Engineer: The target is single-stranded DNA-binding protein from Bacilli: MINNVVLVGRLTKDPDIRNTQQGTTIASFTLAVNRNFKDQNGKREADFINCVAWRKTAELIENHVSKGQQIGVVGRVQTRSYDNQQGQKVFVTEIVVNELQFLESKGNRNQNNNQSNTDFSDPFGGTSIDISDDDLPFV

The starting minibinder is: DGHERAVMRRLLRYAIRLFKAAERYGEPDRALQAEMVRWARDNGYEIPTFSPDSEALAMTVRRRPQ

In silico complex, binder last:
Amino acid sequence: MINNVVLVGRLTKDPDIRNTQQGTTIASFTLAVNRNFKDQNGKREADFINCVAWRKTAELIENHVSKGQQIGVVGRVQTRSYDNQQGQKVFVTEIVVNELQFLESKGNRNQNNNQSNTDFSDPFGGTSIDISDDDLPFV
Amino acid sequence: DGHERAVMRRLLRYAIRLFKAAERYGEPDRALQAEMVRWARDNGYEIPTFSPDSEALAMTVRRRPQ
Repeated sequence: MINNVVLVGRLTKDPDIRNTQQGTTIASFTLAVNRNFKDQNGKREADFINCVAWRKTAELIENHVSKGQQIGVVGRVQTRSYDNQQGQKVFVTEIVVNELQFLESKGNRNQNNNQSNTDFSDPFGGTSIDISDDDLPFV
Repeated sequence: DGHERAVMRRLLRYAIRLFKAAERYGEPDRALQAEMVRWARDNGYEIPTFSPDSEALAMTVRRRPQ
């Protein structure tokens, strides 16, 4: 059946940006997704989720997203394997991002920094960008 | 598939609203979470990982069996 994952979290470090020989942009990043349940000691744990994006989604990430920034994504779980240089099979589980939203104007530092430039508070204004339209037509 | 895409976009908006509410109030917005789960069911999906004691910051969404 179709497998969809919705995540909201912060990047643990700047995304890793690559380009194929044909110029396709690939962004790899890890989201820290907080669990809000507290254990007996009142501590929160986080899950670290590997994500990959292609083409237009990857370009948006390259241009707008950096370490510590909050984003929301919809994607699919992909499990793959490859043989490393030592001949060992390595299994990788990651989320292939289909939809992306920047979390918001206020969390984008603009509100916290007393910013007057409202264009950055919501990267695409009041119009939600359907980023998958830009990604879907060519896949 | 346009229905699935529309549902996922709406659920992402719910997840963002839940995240912002938890940051602002320091606790889960259980009414909003229940609204999200109910809306998903009404549109043919379920969210098996809903928990009253956790934020809906990571959730699996799948089509309801039938």

Analyst: The structures and binding effects described here, however believable, are computed rather than measured.

Engineer: What do the binder substitutions Leu12→Phe and Leu57→Ala do?

Analyst: They are predicted to be very harmful. Leu12, on the first helix, rests against target Val6 and Gly72 through Val74, while strand residue Leu57 pairs its backbone with target Val8 and touches Asn34. The variant has no reliable placement. Crowding by the ring or lost leucine packing could be responsible, and the starting design remains the incumbent.

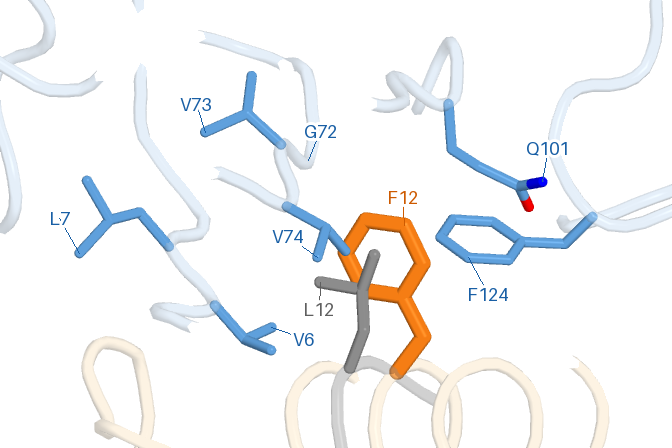
Leu12→Phe is shown near target Val6, Gly72, Val73 and Val74, with the old side chain gray, the new one orange and target residues blue. Only one of the repeated predictions is pictured each time, with dashes for its possible hydrogen bonds; the text follows the consensus of the predictions, so the two can differ.

Engineer: What about Arg62→Glu?

Analyst: It is predicted to be helpful and carries forward. On the binder's second strand, arginine only grazes target Ile2, whereas glutamate lies against Met1. Elsewhere, binder Glu4 and Leu12 lose their packing against target Ile2 and Val6 respectively, so the contacts do not clearly explain the gain.

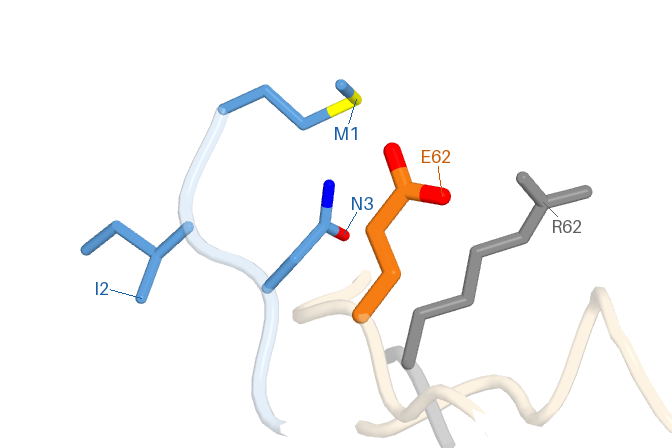
Arg62→Glu is shown with target Met1, Ile2 and Asn3.

Engineer: And Val61→Ala with Glu62→Arg?

Analyst: The prediction is that this pair is very harmful. In the incumbent, Val61 hydrogen-bonds through its backbone to target Asn4, and Glu62 meets target Met1. Afterwards, no dependable binding arrangement emerges. The step undoes a helpful substitution, and alanine may also support the strand less well than valine.

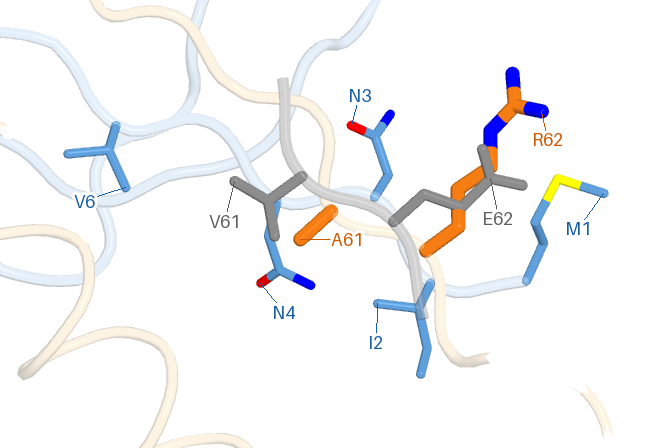
Val61→Ala and Glu62→Arg appear with target Met1, Asn4 and Val6.

Engineer: How do Gly2→Ile, Met8→Val and Arg13→Trp fare?

Analyst: Together they are predicted to be very harmful. Of these helix positions, Met8 engages the target most, at Asn4 and Val74. Binder Arg13 skims target Gln101 and Ile131, and binder Gly2 has no lasting contact. The variant cannot be placed with confidence, and no single substitution can be blamed.

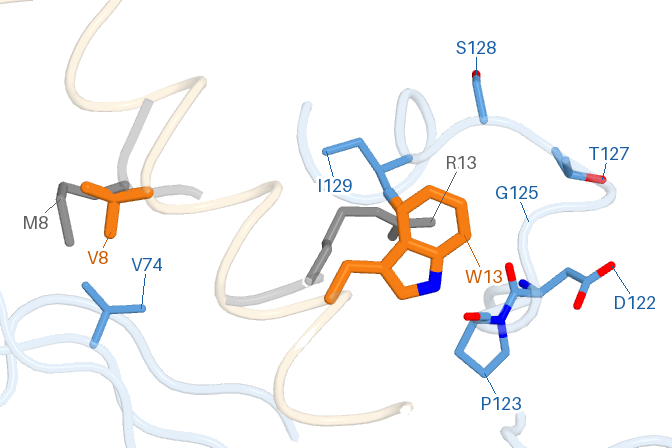
Arg13→Trp and Met8→Val are shown with target residues including Val74, Asp122 and Ile129.

Engineer: What happens with Met59→Glu alone?

Analyst: A strongly harmful effect is predicted. Met59 both pairs its backbone with target Val6 and lays its side chain against it. With glutamate, the binder's position becomes uncertain, probably because a charged group is costly to bury against this hydrophobic surface.

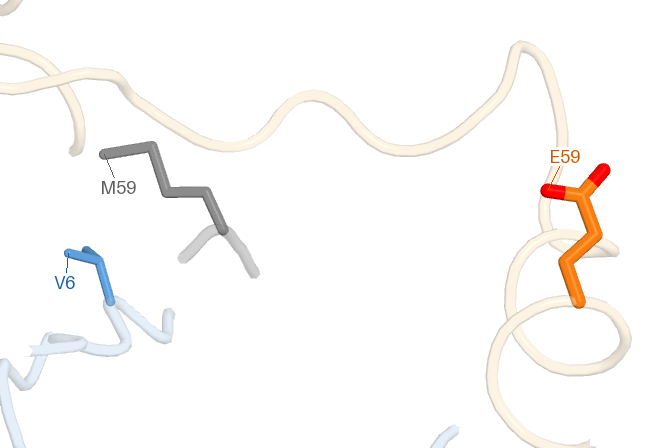
Met59→Glu is shown beside target Val6, with the variant laid onto the earlier design's pose.

Engineer: Suppose the step is Met8→Val, Ala15→Trp and Ala58→Tyr?

Analyst: That is predicted to be very harmful too. The new valine still meets target Asn4 and Val74. Where the alanines made only light contact, Trp15 presses on target Val6 and Leu7, and Tyr58 on target Val5 and Leu7. However, the binder shifts, and its Phe19 leaves target Leu103. The large rings may gain local contact at the expense of the overall fit, though the valine could also contribute.

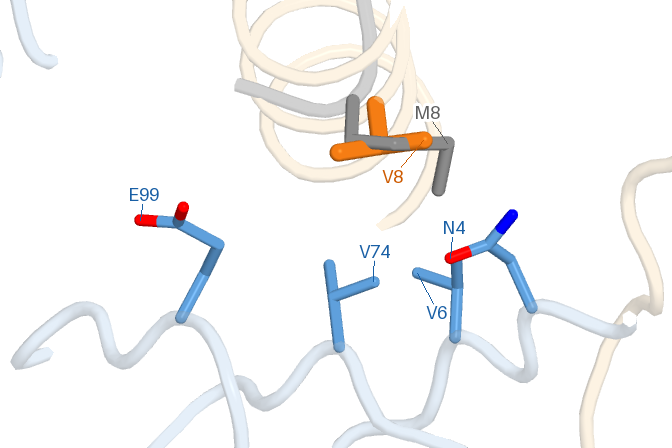
Met8→Val appears with target Asn4, Val6, Val74 and Glu99.

Engineer: What about Ala22→Met, Glu23→Gln and Thr49→Ser?

Analyst: This step is predicted to be helpful, and all three join the incumbent. Helix position 22 and strand position 49 have no stable target contact before or after, and position 23 still just brushes target Gln70. The binder shifts, bringing Leu12 against target Glu99 and Ala56 against target Val33, while Leu57 leaves target Arg35. The benefit may be indirect, and it belongs to the group.

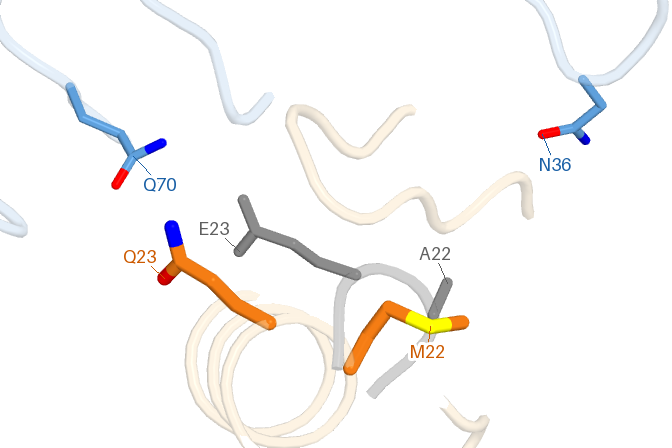
Glu23→Gln and Ala22→Met are shown with target Asn36 and Gln70.

Engineer: And Met22→Tyr, Ser54→Gly and Glu62→Arg?

Analyst: The combination is predicted to be harmful. In a shifted pose, Tyr22 gains packing and a hydrogen bond with target Asn36, and Arg62 meets target Met1 more fully than glutamate does. Loop position 54 stays out of steady contact. These contacts do not explain the setback, although it agrees with the earlier preference for Glu62.

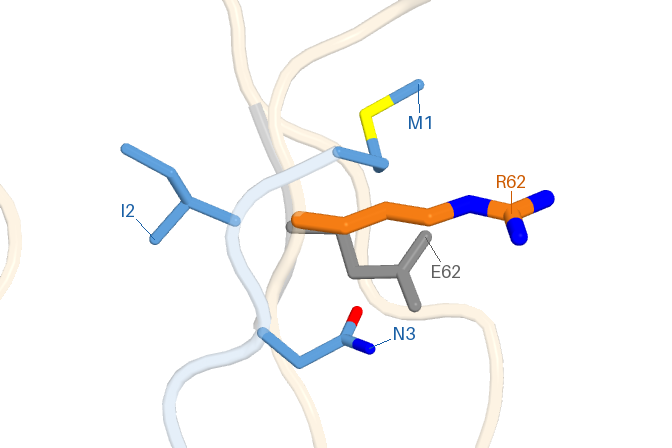
Glu62→Arg appears beside target Met1, Ile2 and Asn3.

Engineer: What does Met8→Ile do by itself?

Analyst: It is predicted to be very harmful. Isoleucine keeps methionine's contacts with target Asn4 and Val74 and adds Glu99, while binder Leu12 loses target Val73. That is little change for so large an effect. Isoleucine, like the valine in earlier steps, branches next to the backbone, so it may suit this helix and surface less well than flexible methionine.

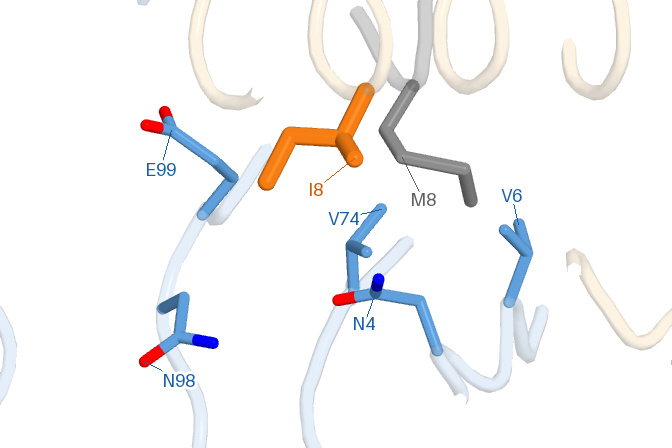
Met8→Ile is shown with target Asn4, Val74 and Glu99.

Engineer: How about Glu4→Ile with Glu55→Val?

Analyst: The predicted effect is very harmful. Glu4 hydrogen-bonds to target Asn4 and forms a salt bridge with Arg76, whereas isoleucine merely rests against Asn4. As the binder shifts, loop position 55 trades faint contacts with target Gly9, Asn34 and Gln70 for one with Asn36. Losing the polar interactions is a plausible cause, though the step does not isolate it.

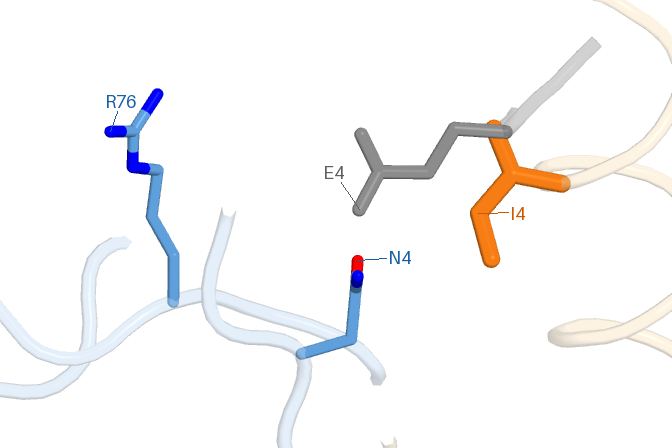
Glu4→Ile appears with target Asn4 and Arg76.

Engineer: What comes of Ser51→Lys, Ala58→Lys and Arg63→Glu?

Analyst: They are predicted to be severely harmful. Beforehand, Ser51 has no steady partner, Ala58 lightly meets target Val6, Leu7 and Val33, and Arg63 grazes target Met1. Afterwards, there is no trustworthy model of the complex. A long, charged lysine may fit poorly at position 58, but all three substitutions alter charge.

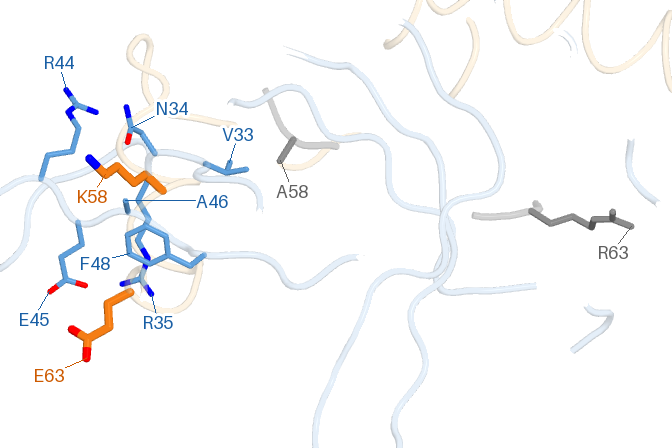
Ala58→Lys and Arg63→Glu are shown with target Val33, Asn34 and Arg44, with the variant laid onto the earlier design's pose.

Engineer: And Ala58→Ser?

Analyst: It is predicted to be harmless, with essentially no change, so the incumbent keeps alanine. Serine makes the same light contacts with target Val6, Leu7 and Val33, though binder Leu12 loses target Val73. Since tyrosine and lysine both appear in harmful steps, small size may be what this position needs.

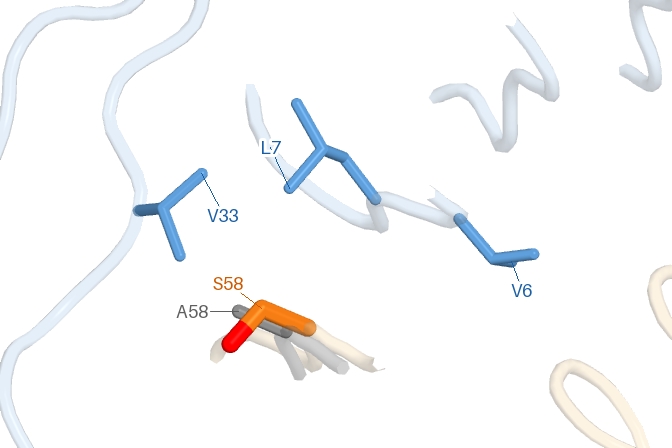
Ala58→Ser is shown with target Val6, Leu7 and Val33.

Engineer: What about Val61→Phe?

Analyst: This one is predicted to be harmful. The backbone bond to target Asn4 survives, and the ring adds packing against target Asn4, Val6 and Val74. But the binder moves: its Glu4 loses its bonds to target Asn4 and Arg76, and its Met8 exchanges target Asn4 for Glu99. The ring seems to compete with the helix for the same patch.

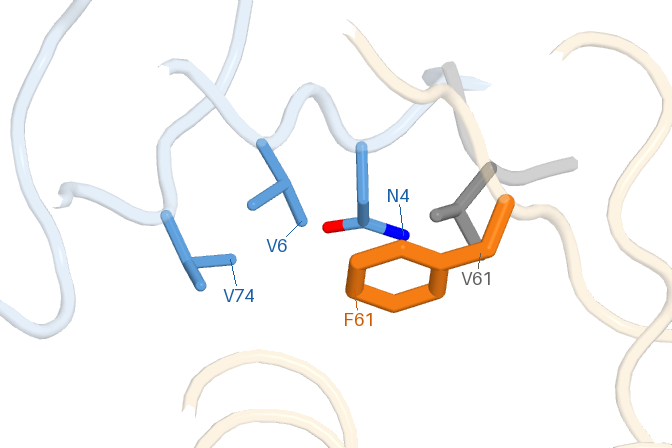
Val61→Phe appears with target Asn4, Val6 and Val74.

Engineer: How do Arg9→Asp, Arg13→Pro and Glu55→Phe turn out?

Analyst: They are predicted to be very harmful. Arg9 packs against target Glu99 and forms a salt bridge with it, whereas aspartate puts like charges together. Position 13 still skims target Gln101, and Phe55 turns a light contact with target Asn34 into packing. The pose shifts, breaking the bridge from binder Glu4 to target Arg76. Charge repulsion and a helix-distorting proline are both likely contributors.

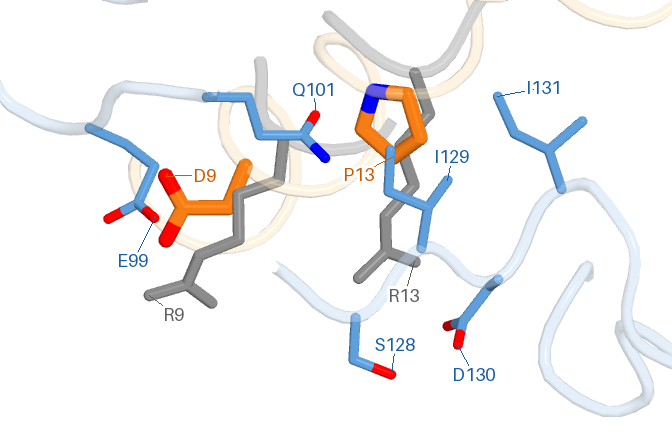
Arg9→Asp and Arg13→Pro are shown with target Glu99, Gln101 and Asp130.

Engineer: What does Leu12→Trp do?

Analyst: It is predicted to be highly harmful. Leucine nestles against target Gly72, Val73, Val74, Glu99 and Gln101, while tryptophan leaves the binder without a convincing placement. Together with the earlier phenylalanine step, this suggests there is too little room for an aromatic ring.

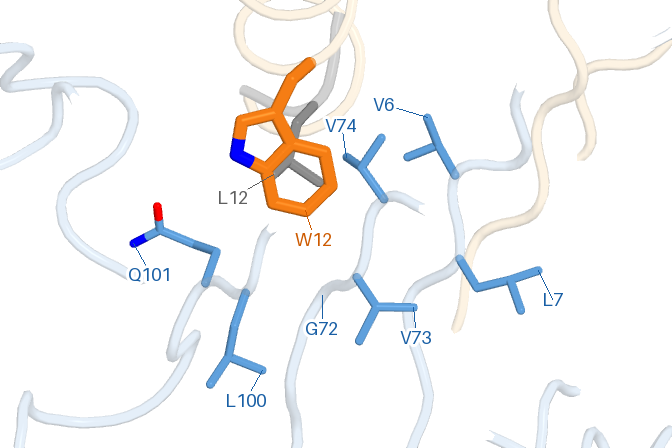
Leu12→Trp appears with target Gly72, Val73, Val74 and Gln101.

Engineer: And Asp1→Ser with Pro52→Ile?

Analyst: The pair is predicted to be helpful, and both are kept. Position 1 has no steady target contact either way, and isoleucine gives up proline's faint touch on target Asn36. Neighbouring binder Asp53 now settles against target Asn34, while binder Arg9 loses its packing against target Glu99. Replacing proline may let the first strand sit better, but neither substitution is tested alone.

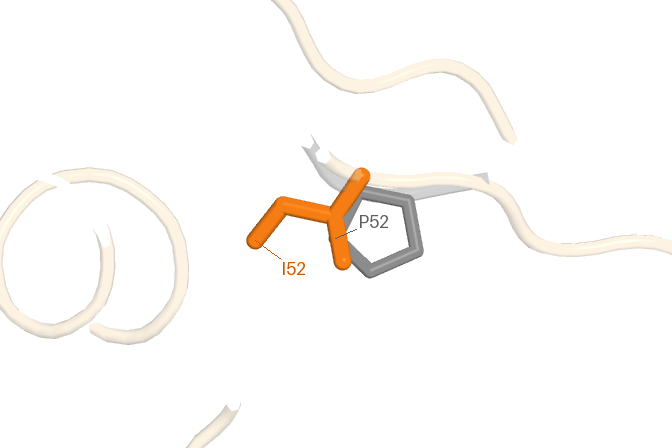
Pro52→Ile is shown with no target residue close enough to be drawn.

Engineer: Which design is best overall?

Analyst: The incumbent carrying Asp1→Ser, Ala22→Met, Glu23→Gln, Thr49→Ser, Pro52→Ile and Arg62→Glu is predicted to be far better than the start, with a confidently modelled interface. Its sequence is: SGHERAVMRRLLRYAIRLFKAMQRYGEPDRALQAEMVRWARDNGYEIPSFSIDSEALAMTVERRPQ

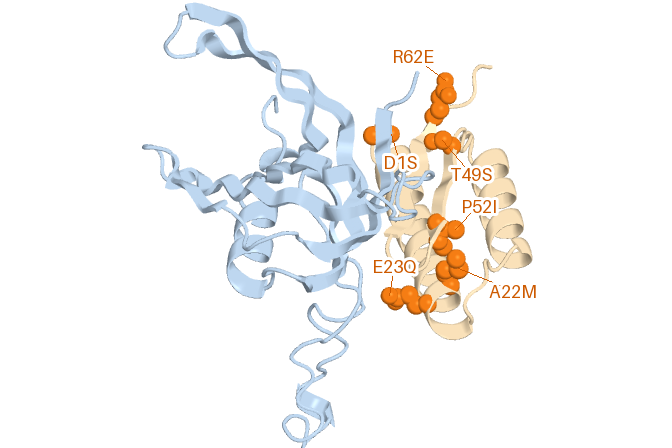
The whole final complex is shown with the target pale blue, the binder pale orange and side chains that differ from the start as orange spheres.

Engineer: What does this target want from a binder?

Analyst: The predictions favor a strand that pairs with the target's own, with a helix packed alongside. Binder Leu57, Met59 and Val61 form backbone hydrogen bonds with target Val8, Val6 and Asn4 respectively. Moderately sized hydrophobic side chains appear to suit those positions, with a small residue at 58 and glutamate rather than arginine at 62.

On the helix, the models favor unbranched Met8 and aliphatic Leu12 around target Val74. Binder Ile16 and Phe19 extend the packing to target Leu103, though neither is varied. Polar partners surround this core: binder Glu4 meets target Asn4, binder Arg5 and Arg9 meet target Glu99, and binder Asp53 meets target Asn34 and Arg44.

The predictions argue against aromatic rings at binder positions 12 and 61, branching near the backbone at 8, and negative charge at 59. Less certainly, they disfavor a nonpolar residue at 4, an acid at 9, proline in the helix and bulk at 58. They favor keeping the core intact and making substitutions around its edges.